The target is an acyl-CoA thioester hydrolase from Actinomycetes, with the sequence: MGSRAGTGAIASATCTTRVEWVDTDASGHHHNTAVIRWVEECEARMFRDLGLLEHVAQAPRVRLEVNFRAPLHFGQEITTELRLERLGERSMSFSFRVWGGVRDEEPGGAPPRPAADGLLVTACVPPGATVAAPWPEHLRRTLLAAGGTPPAP

The starting design is an 88-residue minibinder, with the sequence: SDNVPVLVGEELGGYSRLTPEALLEFYRANFLEQAQEARERIAAGTLTPKMRRAALRNMRFFYKYFKKKGDEEMAARAAEVIALLEAQ

Predicted starting complex, target first:
């Protein structure tokens, strides 16, 4: 049984992995490419759990923003959270957060500060298309139902 | 600082099947959709602080993108929405 989506997200997924050698070769620059890898793993998890992976697996990435707040090191356990924040007619907008192995709360009850966070936007471009098109209706219905559905037993 | 956004729009061309013109049209449609939603929530009094922050982040991205592309009409419309959101 997977974890429930947080308040306000249409869907969410959490993935735990370790920082690999390829992620640490170039100091700050490998955080960009590593973050993308981790976010896309969570995206695959999210849509596999919804039965929609085939519809989004090749959706173009049109915008990526990453805030780097702390370094991550080879072998370090990390957790990536991906949240679907908006479902547009032809787009999906995600927020993401990545924590290193310690996720203690901030003083004063604030949420733990992630090592990286940001947003990702994808576009619906069906196979063979060169322009964005509306998402398939069953995909929209499945996502909106998940966002409004109480936690399942 | 490590807070500088990394923008990879059309520079993701290897995975994007969108021409620069199709991408501009995608962003125009994306902007108009989000701008209308923002206006509707403001009028209805249902814009939360979280929604306002997210909308401002996106409208500022759209403004910069349209200015870079020379789409002055869409840039001006984005600026109007930014001003409206900032007044909230």
């Amino acid at each position: 049984m997977g974890s429930r989506a947080g308040t306000g997200a249409i869907a969410s997924a959490t993935c735990t992995t370790r920082v690999e050698w390829v992620d640490t070769d170039a100091s700050g620059h490998h955080h960009n490419t590593a973050v993308i890898r981790w976010v896309e793993e969570c995206e695959a998890r999210m849509f596999r759990d919804l039965g929609l992976l085939e519809h989004v697996a090749q959706a173009p990435r049109v915008r990526l923003e990453v805030n780097f707040r702390a370094p991550l090191h080879f072998g370090q356990e990390i957790t990536t959270e991906l949240r679907l924040e908006r479902l547009g007619e032809r787009s999906m907008s995600f927020s993401f957060r990545v924590w290193g192995g310690v996720r203690d709360e901030e003083p004063g009850g604030a949420p733990p500060r992630p090592a990286a966070d940001g947003l990702l936007v994808t576009a619906c471009v069906p196979p063979g298309a060169t322009v964005a098109a509306p998402w398939p209706e069953h995909l929209r219905r499945t996502l909106l139902a998940a966002g409004g559905t109480p936690p399942a037993p | 600082s490590d807070n500088v956004p990394v923008l990879v729009g059309e520079e993701l061309g290897g995975y994007s099947r969108l021409t620069p013109e199709a991408l501009l049209e995608f962003y125009r449609a994306n902007f108009l959709e989000q701008a209308q939603e923002a206006r509707e929530r403001i009028a209805a009094g249902t814009l939360t602080p979280k929604m306002r922050r997210a909308a401002l982040r996106n409208m500022r991205f759209f403004y910069k993108y349209f200015k870079k592309k020379g789409d002055e009409e869409m840039a001006a419309r984005a600026a109007e929405v930014i001003a409206l959101l900032e007044a909230q």

The site lies mainly on the target's strands, including V62 to F68, R86, S91 and A123, and on the loops beside them. The binder's first helix reaches from target V62 to target R86, while its second helix meets target R63 and L119. Every structure and outcome described here comes from prediction, and nothing has been measured. Each mutant is compared with its parent, the best design up to that point.

R17S+F26V+F61Y ranks far lower than the starting design. Binder F26 lies among target V62, R90, S91, A123 and A132, whereas valine reaches only V62 and A123. Serine at binder 17 gives up the arginine's hydrogen bonds to the backbone of target Q58 and V125, and Y61 rests on target R63 much as F61 does. The shortened side chains are the likelier causes, though their effects cannot be separated.

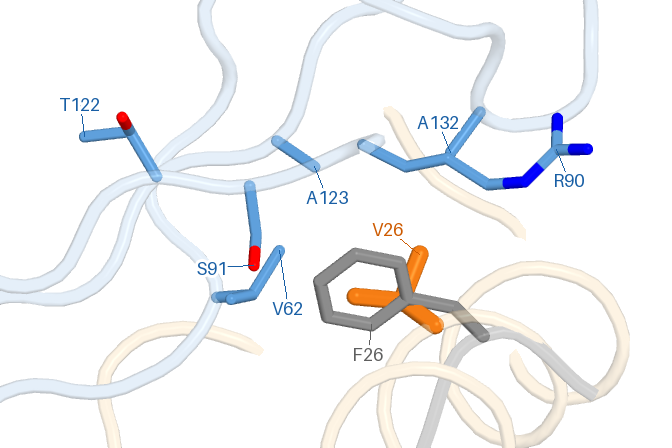
F26V, with the old side chain in gray, the new one in orange and target residues including V62, S91 and A123 in blue. Dashes in these pictures mark polar contacts in a single prediction; the description keeps to bonds found in a majority of the models.

P5Q+L7F gives a predicted gain and becomes the parent. Both positions lie in the binder's strand, where the original residues only graze the target. Q5 now hydrogen bonds to target N32, lies against target F68 and pairs with the backbone of target V66. F7 contacts target N32 and L64 and pairs with the latter's backbone, while binder N3 pairs with target F68. Proline has no amide hydrogen to donate, so its removal may help the two strands join edge to edge.

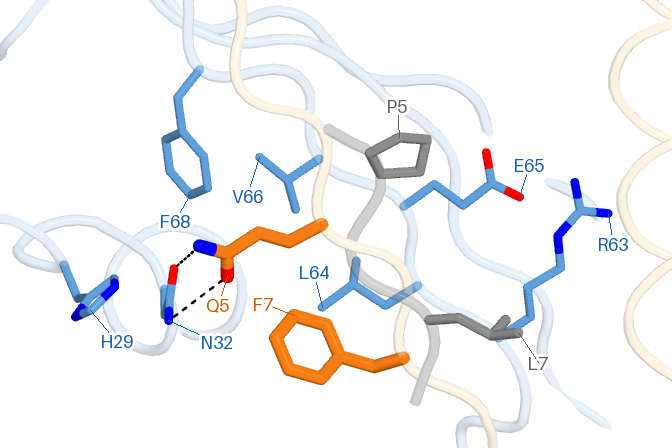
P5Q+L7F beside target N32, L64, V66 and F68.

With N3T+L12K+F26N, predicted binding is far weaker. The mutant cannot be placed reliably, so only the parent's contacts offer clues. There, binder N3 bonds through its backbone, loop residue L12 covers target R61 and V62, and F26 also meets target V62. Putting charged and polar groups around that valine plausibly spoils a hydrophobic patch.

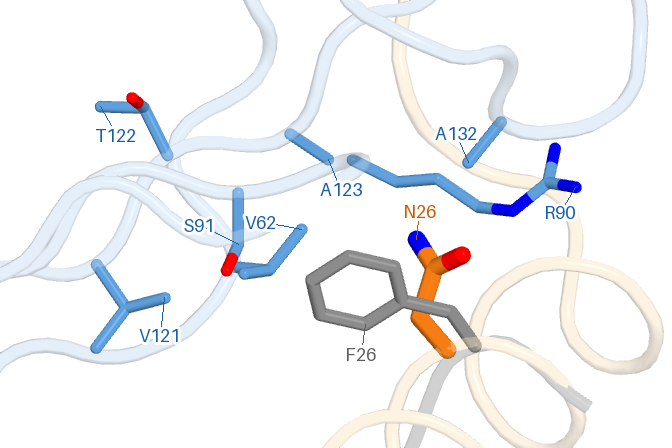
F26N laid onto the parent's pose, among target V62, S91, A123 and A132.

Y27F ranks higher and is carried forward. In the first helix, the tyrosine touches target V62 and hydrogen bonds to its backbone. Phenylalanine keeps the contact without the bond, while binder F26 gains target V121 and binder Y15 leaves target R61. As the only mutation, Y27F earns the credit, perhaps because the hydroxyl's bond does not repay the cost of taking it out of water.

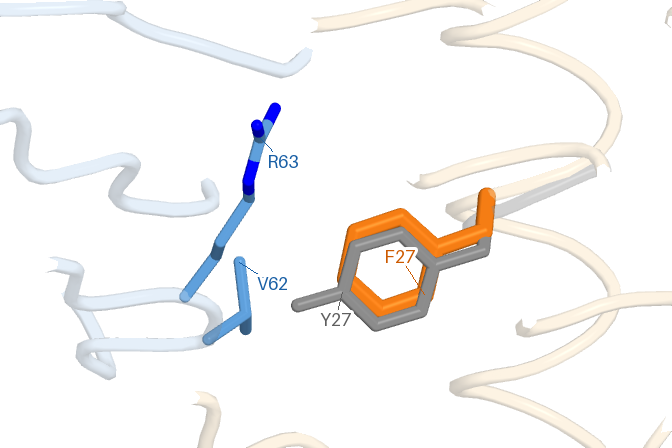
Y27F next to target V62 and R63.

L18E+E33Y+F61Y brings a large predicted loss, and no dependable pose emerges. In the parent, binder L18 sits against target V125 and V131, a nonpolar surface likely to suit glutamate poorly. Binder E33 hydrogen bonds to the backbone of target E89, and binder F61 rests on target R63, so the tyrosines could also contribute.

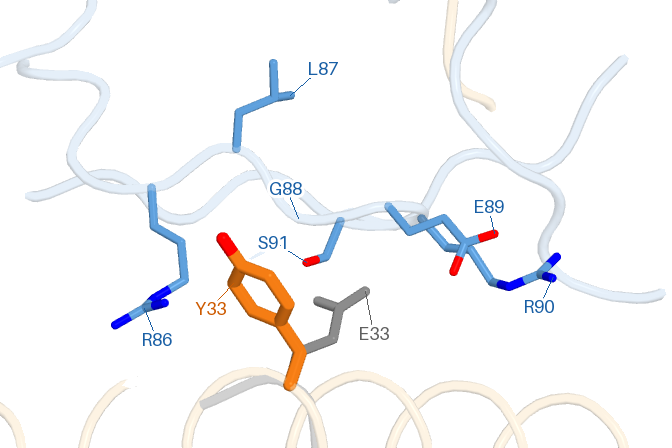
E33Y superimposed on the parent's pose, near target R86, G88 and E89.

V4Y+F61Y ranks lower. Binder V4 only skims the target strand, whereas tyrosine hydrogen bonds to target E65 and contacts target N67. Y61 stays on target R63. Elsewhere binder Y15 gains contacts, but F26 loses target V121 and N30 loses its bond to target S91. This mixed exchange does not clearly explain the result.

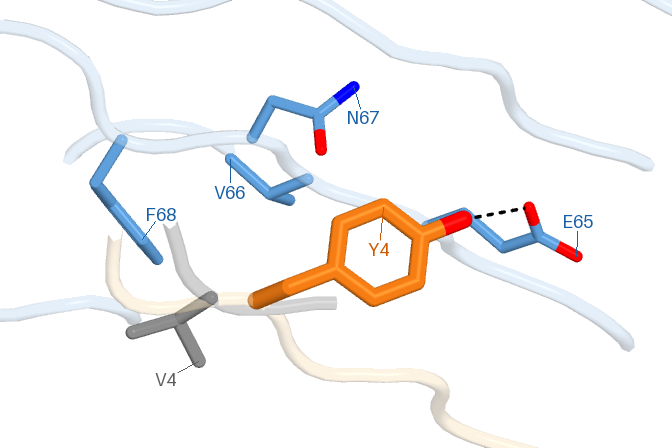
V4Y alongside target E65 to F68.

Predicted binding is much weaker for F26V+F27V+E33Q. All three mutations fall in the first helix. V26 retains only target V62 and A123, V27 scarcely reaches target V62, and Q33 trades the backbone bond with target E89 for contact with target R86. Valine is hydrophobic, but it is short and less suited to helices, so it probably cannot stand in for the rings.

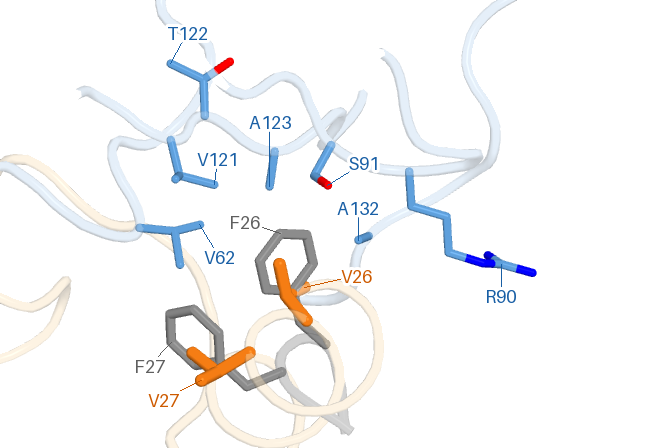
F26V+F27V facing target V62, V121, A123 and A132.

D2M+F7T+N30H ranks far below the parent, and its position on the target is uncertain. Binder D2 and F7 make only glancing contacts in this parent's model, while binder N30 hydrogen bonds to target S91. Histidine may fit poorly there, or threonine may unsettle the strand's fit, but the contacts do not identify a cause.

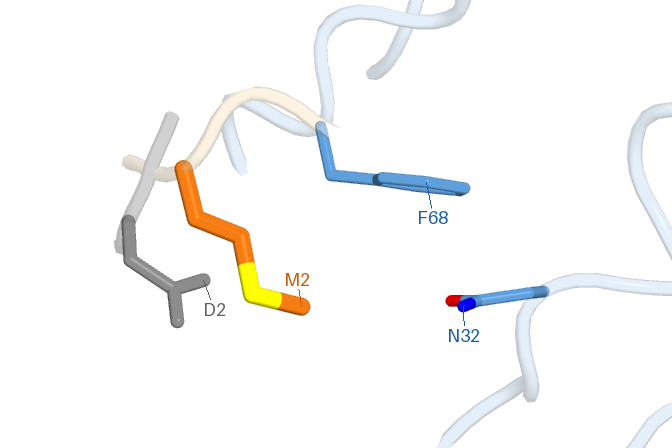
D2M with target N32 and F68.

F26Q produces a large predicted loss. The parent's ring is surrounded by target V62, R90, S91, V121, A123 and A132, and with glutamine no credible complex is modelled. This mutant isolates binder position 26, and suggests that a flexible polar amide cannot replace a broad nonpolar face in this largely hydrophobic pocket.

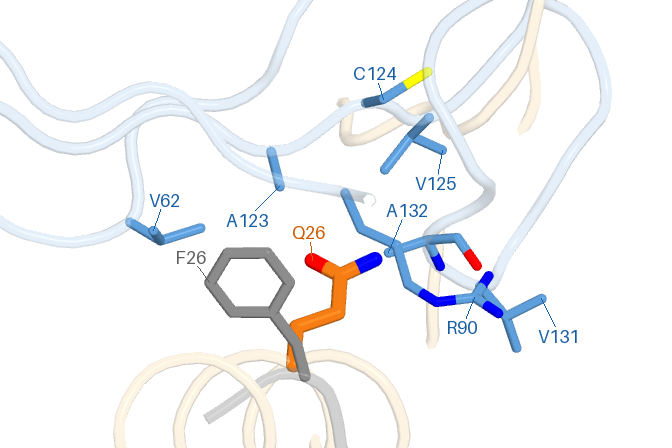
F26Q placed on the parent's pose, with target V62, R90, A123 and A132.

For V8D+N30D+Q34H, predicted binding is stronger, and all three mutations pass into the new parent. D30 keeps the hydrogen bond to target S91 and adds a salt bridge to target R86. One helical turn along, H34 hydrogen bonds to the same arginine, which glutamine merely touches. Binder position 8 remains marginal, while binder Y15 gains target I36 and a backbone bond to target R61. Better pairing with target R86 is a reasonable explanation, although no mutation is tested alone.

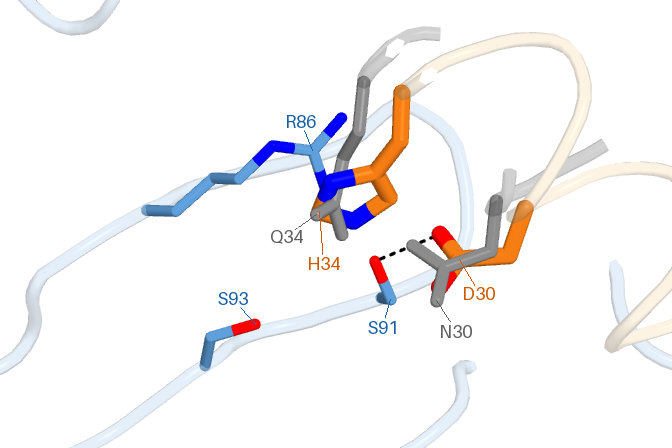
N30D+Q34H near target R86, S91 and S93.

N3E+D30E leaves the ranking essentially unchanged, and the parent is retained. Glutamate at binder 30 preserves both the salt bridge to target R86 and the bond to target S91, suggesting that either acid can serve. E3 loses the backbone pairing with target F68, with no evident net cost.

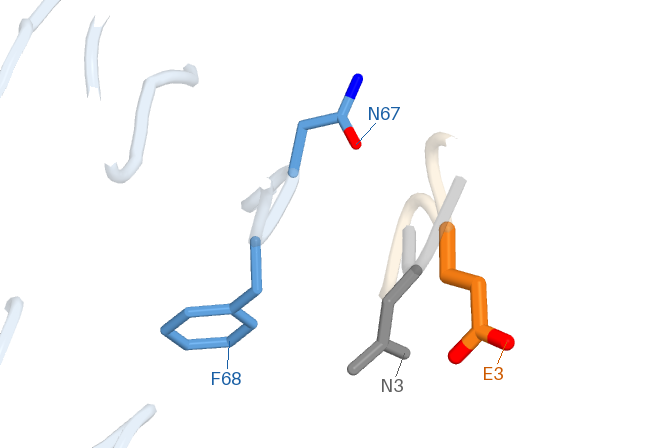
N3E beside target N67 and F68.

Y15R+F27Y+H34Q ranks about level with the parent and is not adopted. In the binder's loop, R15 gives up target I36 and the backbone bond to target R61. It forms a salt bridge with target E40, but also sits near the positive charge of target R61. Y27 regains its bond to the backbone of target V62, and Q34 loses the bond to target R86. Gains and losses may cancel, so the individual mutations need not be neutral.

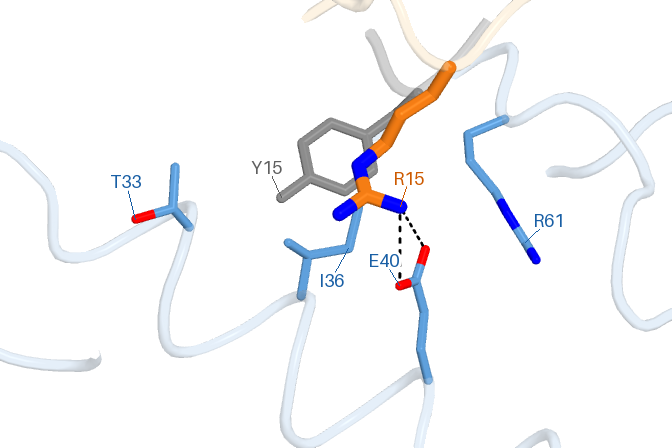
Y15R among target T33, I36, E40 and R61.

A large predicted loss follows from F7M+F26M. M7 keeps the backbone bond to target L64 but loses the ring's contacts with target N32 and L64. M26 touches only target V62 and A132. Since methionine is also nonpolar, the result points to a need for aromatic shape at one or both positions.

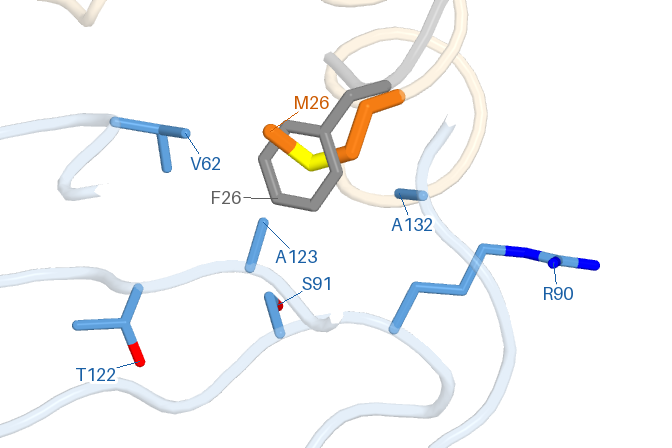
F26M with target V62, R90, S91, A123 and A132.

V6K+F26M+E33Y ranks lower, and the binder shifts on the target. K6 still touches target E65 but brings a positive charge near target R63. M26 now meets target S91, A123 and A132 while missing V62 and R90. Y33 gains a hydrogen bond to target R140, yet both binder 33 and binder E37 lose their salt bridges to target R86. Repulsion, a less well filled pocket and lost charge pairing could each play a part.

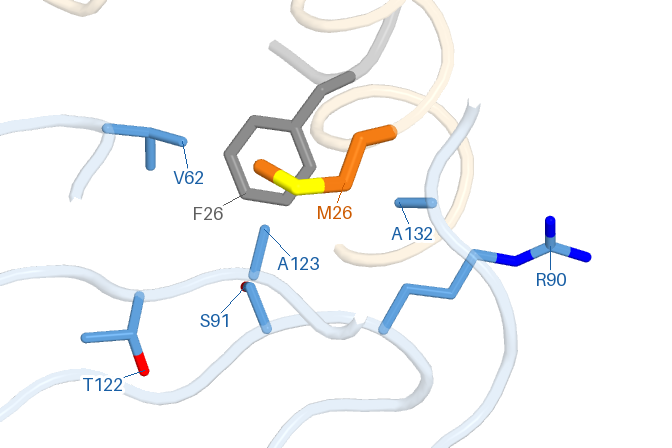
F26M in this mutant, amid target V62, S91, A123 and A132.

F27I+D30E+E33K makes predicted binding far weaker. The pose moves, and I27 has no consistent contact where phenylalanine meets target V62. K33 pairs with target E89 instead of R86, E30 keeps only its bond to target S91, and binder H34 loses its bond to target R86. Because D30E is tolerated in an earlier mutant, the missing ring and the charge reversal are the stronger suspects.

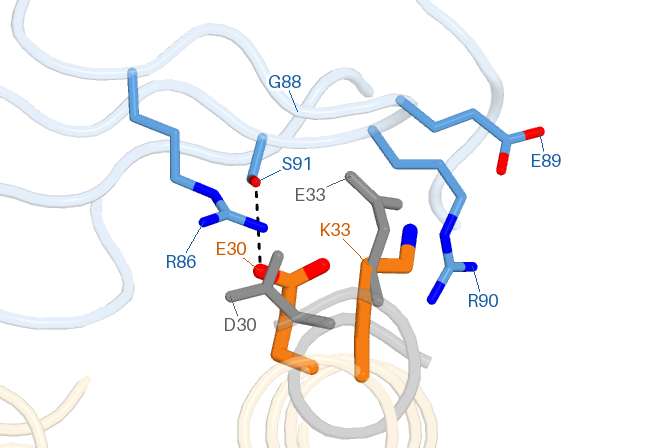
D30E+E33K near target R86, E89 and S91.

F7H+S16D+N58W results in a predicted loss. H7 keeps its backbone bond and contact with target L64 but no longer reaches target N32. D16 loses the serine's faint contacts, and neighbouring binder Y15 loses target I36 and its backbone bond to target R61. In the second helix, W58 exchanges a hydrogen bond to target R63 for contact with target R63 and V121. The added bulk apparently does not offset these losses.

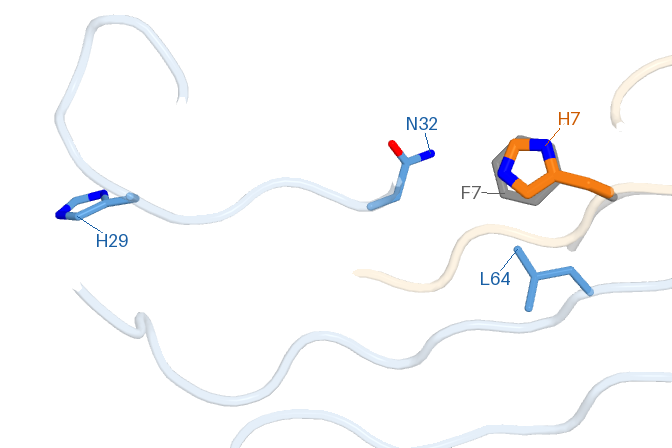
F7H beside target H29, N32 and L64.

K50Q makes no appreciable difference to the ranking, so the parent stands. Neither lysine nor glutamine at this second-helix position holds a lasting contact with the target, which is consistent with the outcome.

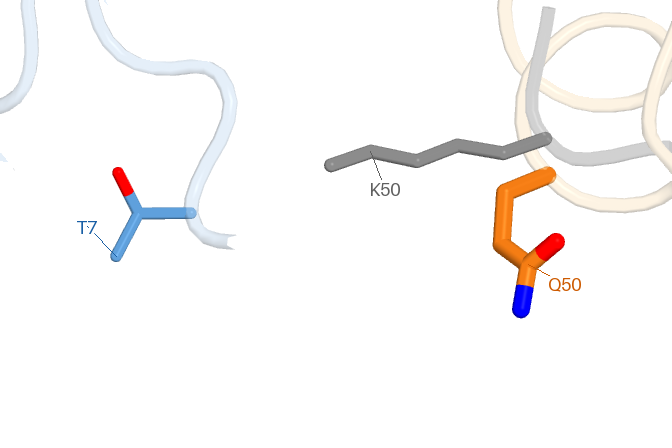
K50Q with target T7.

The best design overall carries P5Q+L7F+V8D+Y27F+N30D+Q34H. It ranks far higher than the starting design, and its interface is predicted with confidence. Its sequence is: SDNVQVFDGEELGGYSRLTPEALLEFFRADFLEHAQEARERIAAGTLTPKMRRAALRNMRFFYKYFKKKGDEEMAARAAEVIALLEAQ

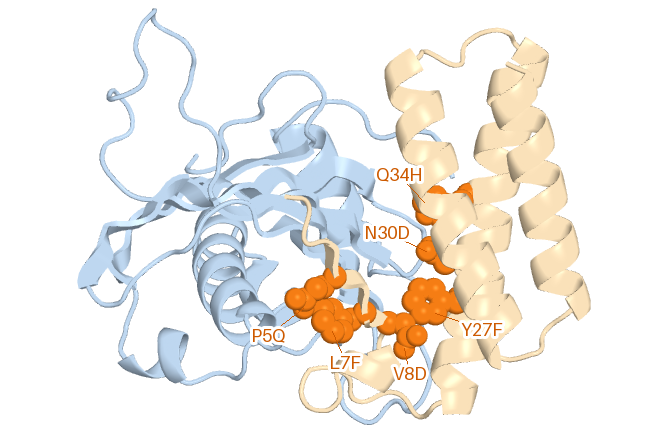
The final complex, with the target in pale blue, the binder in pale orange and the side chains that differ from the start as orange spheres.

Taken together, the predictions favor a hydrophobic centre built around target V62 and A123. Phenylalanine at binder 26 is the clearest preference, since glutamine alone causes a large predicted loss and every mutant with valine, asparagine or methionine there also ranks lower. At binder 27, phenylalanine is preferred to tyrosine, while valine and isoleucine appear only in lower-ranking combinations. Binder L12 and L18 extend the nonpolar surface and are probably best kept uncharged.

On one side of this centre, the predictions favor a binder strand that pairs with the backbone of target V62 to F68, with glutamine in place of proline at 5 and phenylalanine at 7. On the other, they favor partners for target R86: an acid at binder 30 that also reaches target S91, glutamates at 33 and 37, and a hydrogen-bonding residue such as histidine at 34. These preferences rest on combined mutations and modelled contacts, and are less certain. Binder positions 3 and 50 appear more forgiving. The changes to avoid are smaller or polar replacements for the central rings, charges on the nonpolar patches, and probably added positive charge beside target R63 or R86.